# Minibinder variants against mannose-6-phosphate isomerase

The target is a bacterial mannose-6-phosphate isomerase.

Target sequence: MTPIDLAAKLSQFDATWTPHVVADLNGQQVKLAKLEGAFVWHDHADEDELFWVVSGRLRIEFRDAPDAVLGPGQIVVVPRGVEHRPVAEPTAEVVLFEPATTKHTGDVDSERTVRDLPRL

Starting minibinder sequence: DRVEAELREYLDAMRVEKNEGMKYMQAFVAFDLFRRNAGDKEHLRRRKEVALELFKVARARAKTPAARNLAEALYGIAGKQ

The two are predicted to dock like this:
Amino acid sequence: MTPIDLAAKLSQFDATWTPHVVADLNGQQVKLAKLEGAFVWHDHADEDELFWVVSGRLRIEFRDAPDAVLGPGQIVVVPRGVEHRPVAEPTAEVVLFEPATTKHTGDVDSERTVRDLPRL
Amino acid sequence: DRVEAELREYLDAMRVEKNEGMKYMQAFVAFDLFRRNAGDKEHLRRRKEVALELFKVARARAKTPAARNLAEALYGIAGKQ
């Protein structure tokens, strides 16, 4: 098994808001992303999502709870069904950990496998 | 309908979004929201109208093949609902 160097993987892409899969385990994916500014309010009905800040600063807004503010080395798990909005201030490089998305579009339209994230 | 209201927020965002990764991710989030149980035919019809417009705008504004292909695929799938 070869160790995965997160900094090396992050250096391979510049695009923001574009998660890249770097590992699979137990039906879940470890993803890297570069974030800038605010995303949209959303939730994931069927899966929890882990945010882990490698560098920068990430604030996660919640509708009915205090913001979670993350610096390097800190994580938070957003439970399924919890509406949230990630906000990088001004930027953050993060690890995301969540189940592989398998049923949202692929099963409904098997001829259209259109959502595969890039891999590194 | 709360889902419809959120889809309209996504549509408004898509109309002005310049980041290609954000457009790509927003389309997935919007589609996932659109697919939730509507409860009745009128809610589904209204959600469908907003979702189709959202994916049409995403397709028109995409600057990469990946973003355009995704928006086009989601438009087709949503239209079949």

All structures and binding outcomes here are computational estimates, and none has been measured.

## Step 1: methionine 22 to serine, isoleucine 77 to valine

In the starting design, which is the first baseline, Met22 on helix 2 rests against target Trp17 and Phe39, while Ile77 on helix 4 only grazes target Thr105. The predicted binding outlook for the pair is strongly negative, and the baseline stands. The variant cannot be placed reliably on the target. Serine is probably too small and polar to cover two aromatic rings, although its effect is not separated from that of valine.

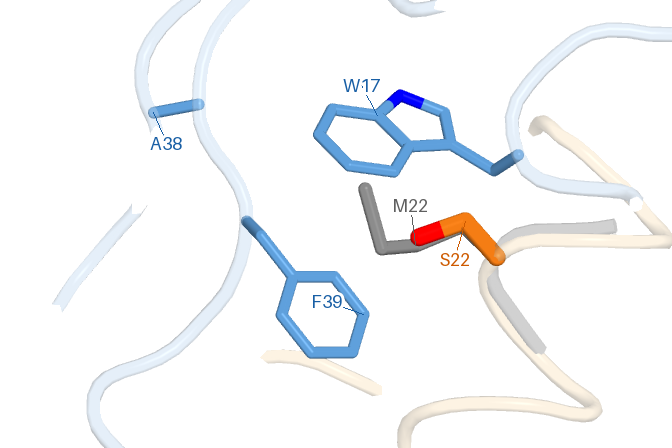
Methionine 22 to serine, overlaid on the baseline pose near target Trp17, Ala38 and Phe39, with the old side chain gray, the new one orange and target residues blue. The close-ups each come from a single predicted structure, whose polar contacts are dashed; the text follows the consensus of the predictions, so the two can differ.

## Step 2: glutamate 6 to alanine, tyrosine 24 to leucine

Binder Glu6 on helix 1 lies near the similarly charged target Glu83, and Tyr24 on helix 2 hydrogen-bonds to the backbone of target Val114. For this variant, the computed strength of binding shrinks sharply, and both mutations are dropped. No dependable complex emerges. Leucine cannot make the tyrosine's hydrogen bond, a loss that may outweigh any relief of charge repulsion.

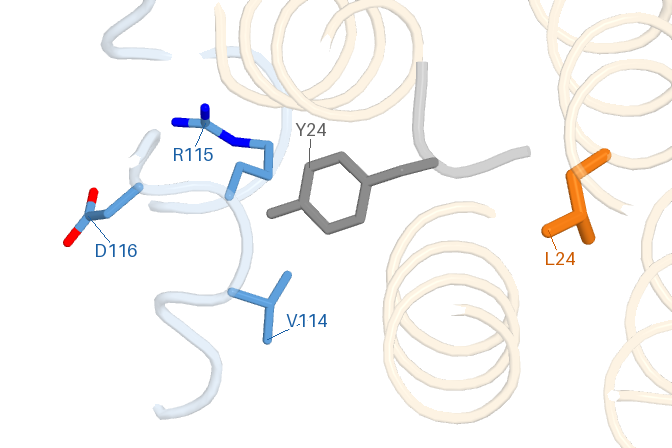
Tyrosine 24 to leucine, overlaid on the baseline pose near target Val114, Arg115 and Asp116.

## Step 3: tyrosine 10 to leucine, phenylalanine 31 to serine

Binder Tyr10 on helix 1 touches target Val40 and hydrogen-bonds to the backbone of target Trp41. Phe31 on helix 2 leans on target Thr105. Grafting these mutations onto the baseline greatly loosens its predicted grip, so neither is kept. The binding geometry becomes uncertain. Each mutation removes an aromatic ring from the interface, and either could be responsible.

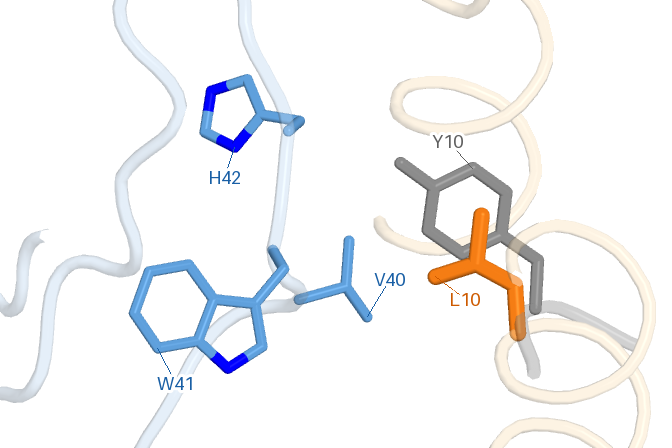
Tyrosine 10 to leucine, overlaid on the baseline pose near target Val40, Trp41 and His42.

## Step 4: methionine 22 to valine, glutamine 26 to tryptophan

Binder Met22 covers target Trp17 and Phe39, and Gln26, one helical turn along, meets target Phe39 and Val40. Modelled engagement of the target wanes steeply, leaving the baseline in place. The variant has no reliable pose. Valine may lack methionine's reach, while tryptophan may crowd the same patch.

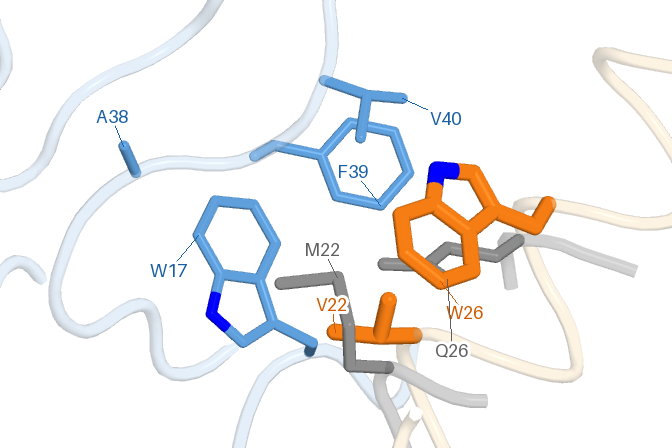
Methionine 22 to valine and glutamine 26 to tryptophan, with target Trp17, Ala38, Phe39 and Val40.

## Step 5: asparagine 19 to histidine, alanine 73 to leucine

Binder Asn19, in the loop before helix 2, hydrogen-bonds to target Thr16. Ala73 on helix 4 makes only glancing contact with target Val114. Given these mutations, binding is expected to diminish, and the baseline is retained. The new contacts cannot be assigned with confidence. Histidine may misplace the hydrogen bond, or leucine may need more room than is available.

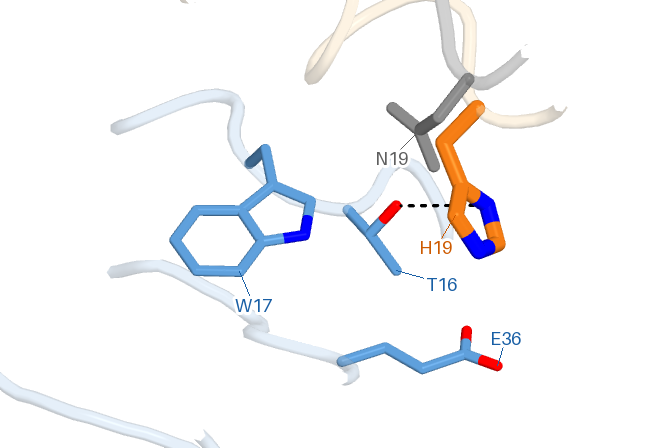
Asparagine 19 to histidine, with target Thr16, Trp17 and Glu36.

## Step 6: asparagine 19 to arginine, arginine 36 to glutamine

Binder Asn19 bonds to target Thr16, and Arg36 on helix 2 forms a salt bridge with target Asp43. The computed binding outlook is very unfavorable, and the pair is discarded. No trustworthy pose results. Neutral glutamine cannot keep the salt bridge, and arginine may be too long for the loop contact, so both ends of the helix could suffer.

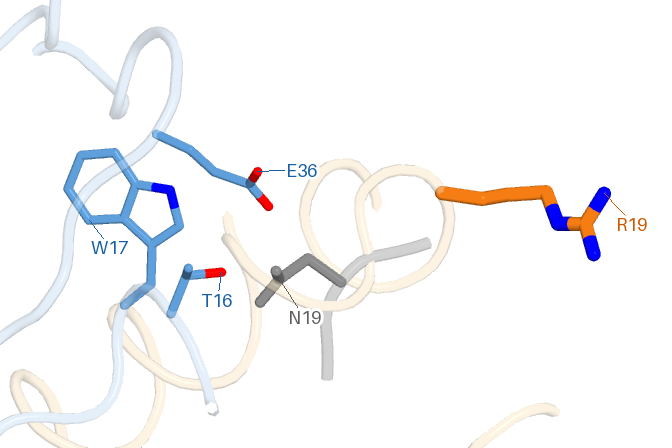
Asparagine 19 to arginine, overlaid on the baseline pose near target Thr16, Trp17 and Glu36.

## Step 7: methionine 22 to tyrosine

This step changes only binder Met22, which sits against target Trp17 and Phe39. The predicted strength of binding falls markedly, and methionine stays. Although the variant's placement is uncertain, the loss belongs to this one mutation. A flexible methionine can probably mold itself to the two rings in a way that a rigid, bulkier tyrosine cannot.

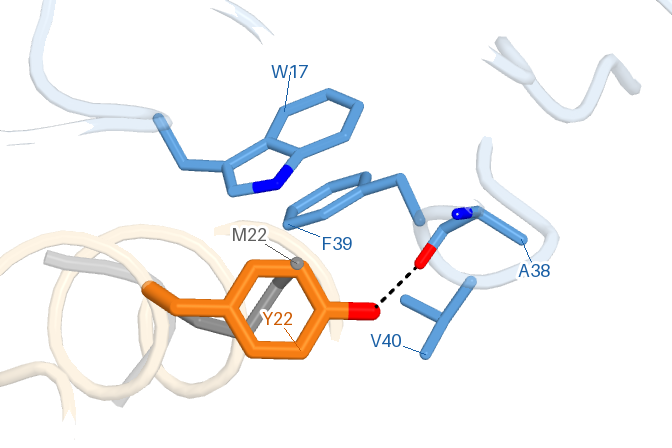
Methionine 22 to tyrosine, with target Trp17, Ala38, Phe39 and Val40.

## Step 8: asparagine 19 to leucine, tyrosine 24 to arginine

Binder Asn19 and Tyr24 hydrogen-bond to target Thr16 and the target Val114 backbone, respectively. Adding both mutations severely weakens the baseline's modelled hold on the target, and neither goes forward. The complex is poorly defined. Leucine has no polar group to offer Thr16, and arginine may be repelled by target Arg115, but the two effects cannot be told apart.

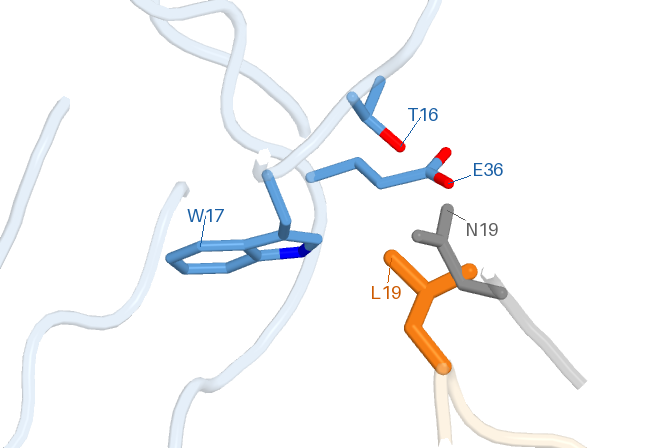
Asparagine 19 to leucine, overlaid on the baseline pose near target Thr16, Trp17 and Glu36.

## Step 9: phenylalanine 28 to tryptophan, glutamine 81 to asparagine

Binder Phe28 on helix 2 lies against target Arg115, whereas Gln81, the binder's last residue, has no consistent target contact. Predicted engagement intensifies greatly, and this variant becomes the baseline.

Trp28 touches target Val114 as well as Arg115, and binder Arg36 gains contact with target Ala45. Asn81 still has no steady partner. The broader ring is a plausible source of the gain, though neither mutation is tested alone.

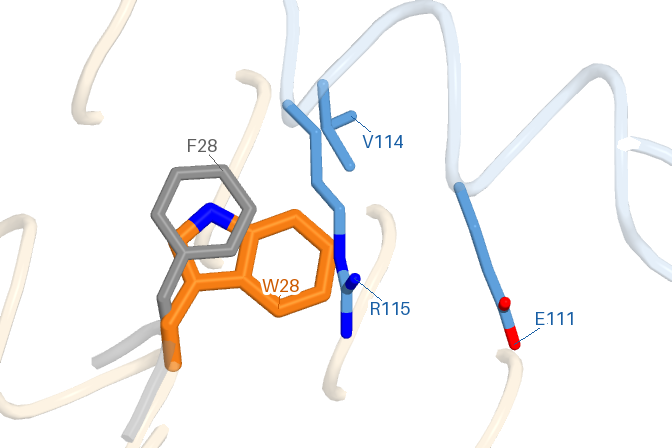
Phenylalanine 28 to tryptophan, with target Glu111, Val114 and Arg115.

## Step 10: methionine 25 to glutamine, leucine 70 to phenylalanine

Binder Met25 on helix 2 nestles against target Trp17, Pro19 and Phe39, and Leu70 on helix 4 touches target Val114. With these mutations, expected binding is essentially unaltered, so the baseline does not change.

Gln25 keeps the Phe39 contact and hydrogen-bonds to the Trp17 backbone, while Phe70 reaches target Val114 and Arg115. Binder Tyr24 shifts its hydrogen bond from the backbone of target Val114 to that of Asp116. The new interactions may roughly offset those given up.

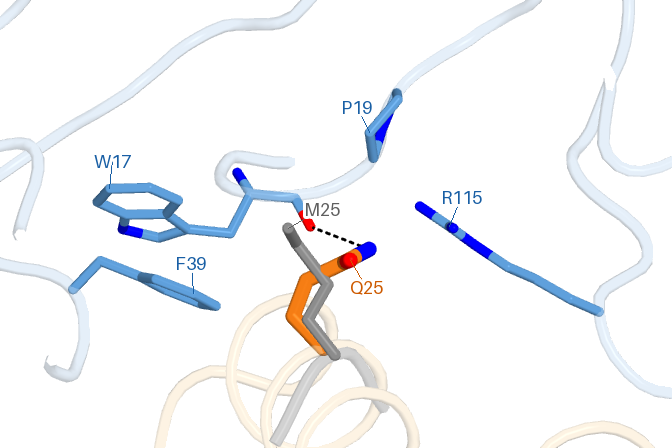
Methionine 25 to glutamine, with target Trp17, Pro19, Phe39 and Arg115.

## Step 11: methionine 22 to tyrosine, glutamine 26 to tyrosine

In this baseline, binder Met22 contacts target Trp17 and Phe39, and binder Gln26 contacts target Val40. The modelled binding outlook is strongly negative, and both tyrosines are rejected. No credible pose is found. Tyrosine at position 22 is damaging alone in step 7 and may suffice to explain this result, leaving the effect of Tyr26 unknown.

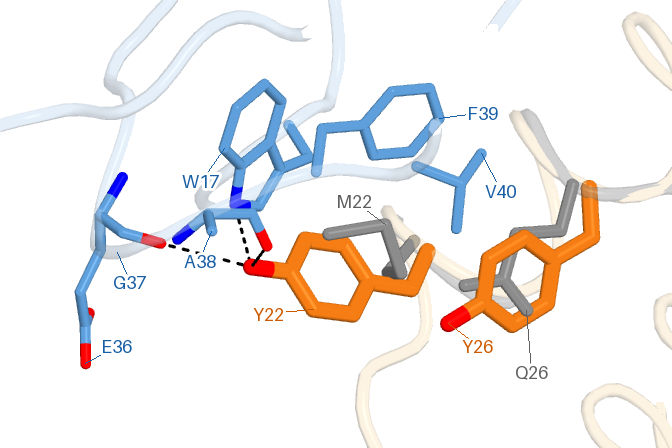
Methionine 22 to tyrosine and glutamine 26 to tyrosine, with target Trp17 and Glu36 through Val40.

## Step 12: tyrosine 10 to glutamine, asparagine 19 to lysine

Binder Tyr10 engages target Val40 and the Trp41 backbone, while binder Asn19 bonds to target Thr16. The variant's predicted binding strength drops sharply, and the baseline holds. Its position on the target is unresolved. Both replacements can form hydrogen bonds, which suggests that length and shape matter at one or both sites.

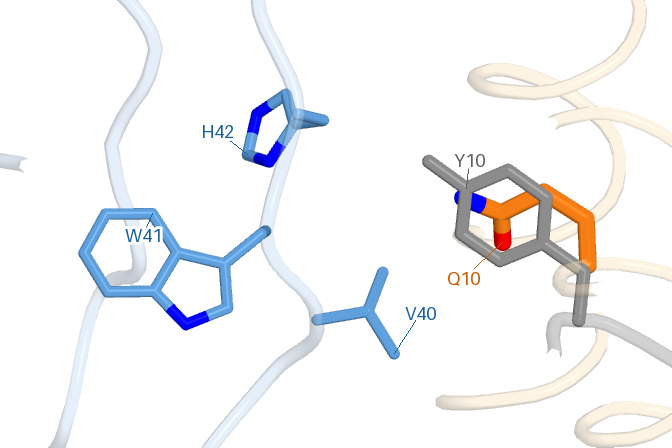
Tyrosine 10 to glutamine, with target Val40, Trp41 and His42.

## Step 13: glutamate 6 to arginine, methionine 25 to glutamine

Binder Glu6 has no persistent target contact in this baseline, and binder Met25 touches target Trp17, Pro19 and Phe39. Grafting on the pair improves the predicted grip, and both mutations enter the baseline.

Arg6 forms a salt bridge with target Glu83, despite lying near the positive target Arg63. Gln25 rests on Pro19 and Phe39. Binder Gln26 and Ile77 pick up contacts with target Phe39 and Thr105, respectively. The charge reversal is a likely contributor, since it gives an acidic target residue a complementary partner, but neither mutation is isolated here or in step 10.

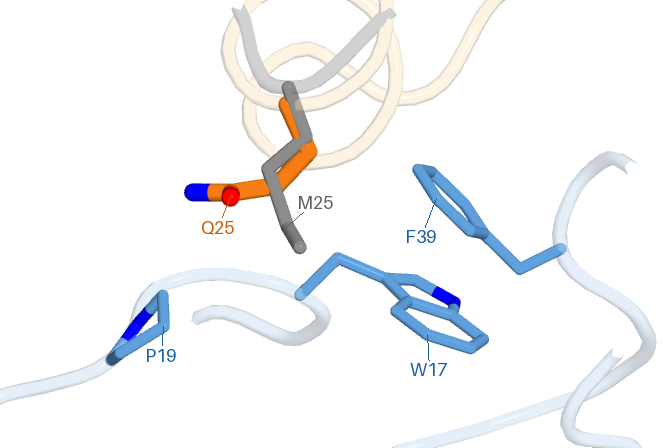
Methionine 25 to glutamine, with target Trp17, Pro19 and Phe39.

## Step 14: tryptophan 28 to tyrosine

Binder Trp28 now lies against target Arg115 alone. Computed engagement persists about unchanged, and the baseline keeps tryptophan. Tyr28 touches target Thr101 and Arg115, while binder Gln26 and Ile77 lose the contacts gained in step 13. Either ring appears to offer the arginine a comparable flat surface.

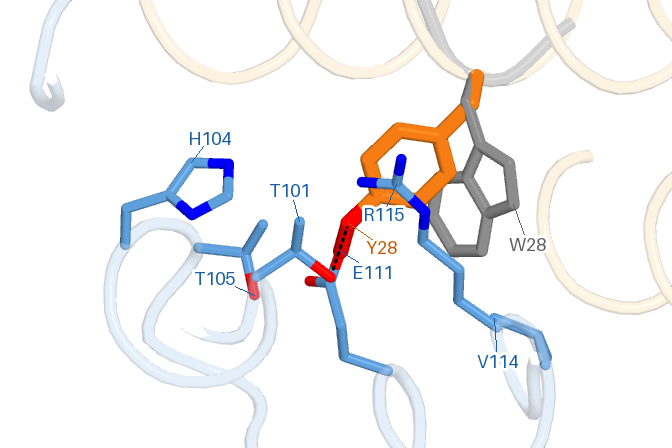
Tryptophan 28 to tyrosine, with target Thr101, His104, Thr105, Glu111, Val114 and Arg115.

## Step 15: tryptophan 28 to leucine

Binder Trp28, still against target Arg115, is replaced by a smaller aliphatic residue. Given this mutation, binding is expected to improve, and leucine joins the baseline.

Leu28 contacts target His104 instead of Arg115, and binder Gln26 loses touch with target Phe39. An aromatic ring is thus not required here. Leucine may fit more easily beside His104, but size alone is no explanation, because the variant favored in step 9 has the larger residue.

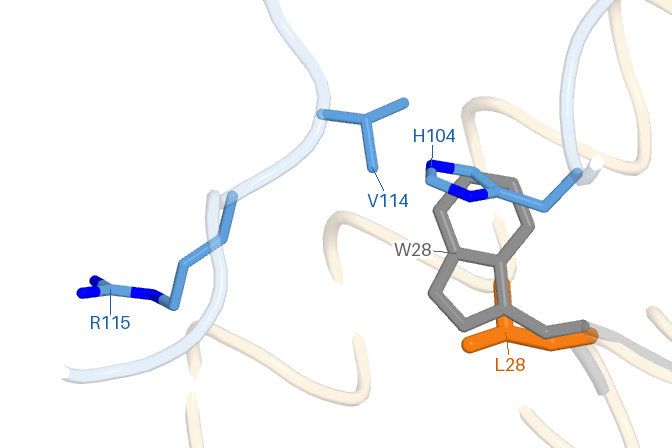
Tryptophan 28 to leucine, with target His104, Val114 and Arg115.

## Step 16: asparagine 19 to histidine

Binder Asn19 now hydrogen-bonds to both Thr16 and Glu36 of the target. The predicted binding outlook for histidine is decidedly poor, far below the baseline, and asparagine is retained. The variant yields no reliable complex. Asparagine's short amide probably meets both partners at a geometry the ring cannot match, consistent with the decline in every variant that replaces it.

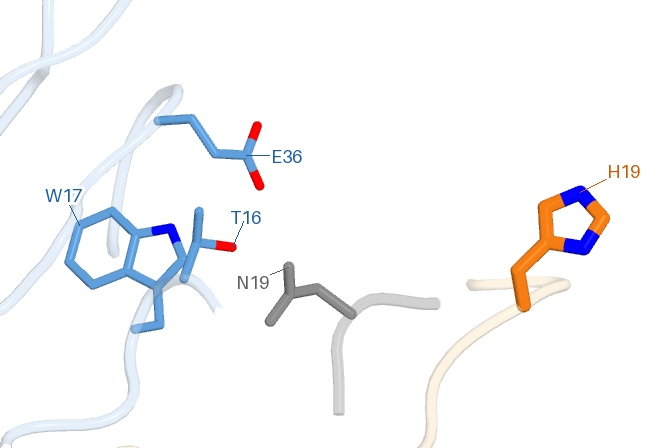
Asparagine 19 to histidine, overlaid on the baseline pose near target Thr16, Trp17 and Glu36.

## Step 17: glutamine 26 to isoleucine, leucine 28 to asparagine

Binder Gln26 touches target Val40, and binder Leu28 touches target His104. For this variant, the predicted strength of binding grows, and it becomes the baseline.

Ile26 keeps the Val40 contact, and Asn28 hydrogen-bonds to target Arg115. That arginine also gains contact with binder Phe31 and a salt bridge with binder Asp32, while binder Gln25 bonds to the target Trp17 backbone. A nonpolar partner for Val40 and a polar network around Arg115 may both help, in unknown proportions.

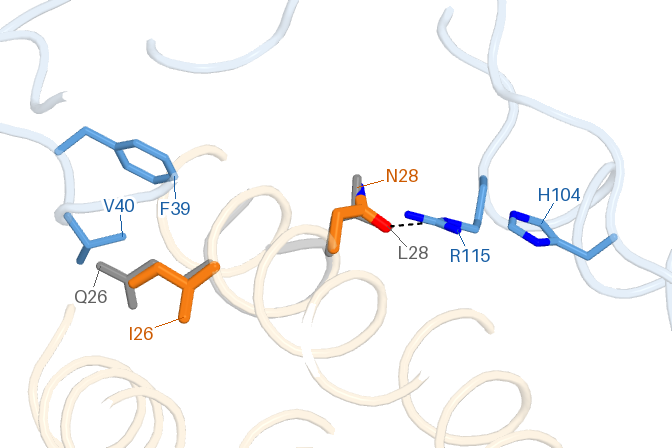
Glutamine 26 to isoleucine and leucine 28 to asparagine, with target Phe39, Val40, His104 and Arg115.

## Final design

The step 17 variant ranks highest, with a confidently modelled interface and far better predicted binding than the start. It carries glutamate 6 to arginine, methionine 25 to glutamine, glutamine 26 to isoleucine, phenylalanine 28 to asparagine and glutamine 81 to asparagine.

Final sequence: DRVEARLREYLDAMRVEKNEGMKYQIANVAFDLFRRNAGDKEHLRRRKEVALELFKVARARAKTPAARNLAEALYGIAGKN

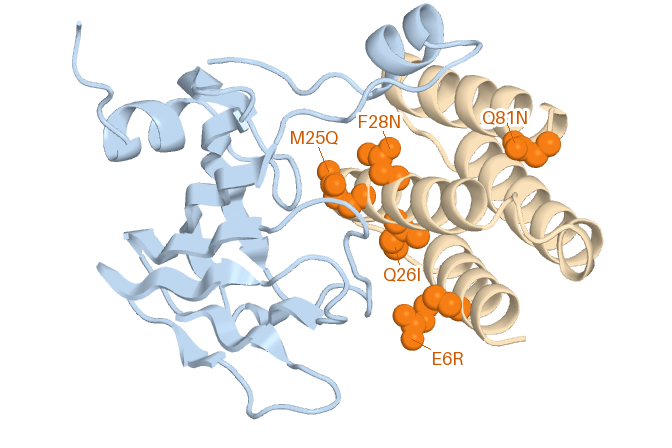
The whole final complex, with the target pale blue, the binder pale orange and side chains that differ from the start as orange spheres.

## What the predictions favor

The predictions favor a binder whose helix 2 covers target Trp17, Phe39 and Val40 with nonaromatic side chains: flexible methionine at 22, isoleucine at 26, the untested valine at 29, and a glutamine at 25 that also bonds to the target backbone. The clearest preferences are for binder Met22 and for Asn19, which pairs with target Thr16 and Glu36, since a single mutation at either sharply lowers predicted binding.

Around this core, the favored design matches charges, with binder Arg6, Asp32 and Arg36 facing target Glu83, Arg115 and Asp43. Binder Tyr10 and Tyr24 supply hydrogen bonds to the target backbone, and binder Phe31 lies against target Glu111 and Arg115. Support for these comes only from paired mutations or modelled contacts. Position 28 is tolerant: leucine outranks tryptophan, and asparagine ranks higher still when accompanied by Ile26.

The predictions argue against replacing binder Asn19 or putting a short or aromatic residue at 22. Less conclusively, they also disfavor large rings at 26 and the removal of binder Tyr10, Tyr24, Phe31 or Arg36.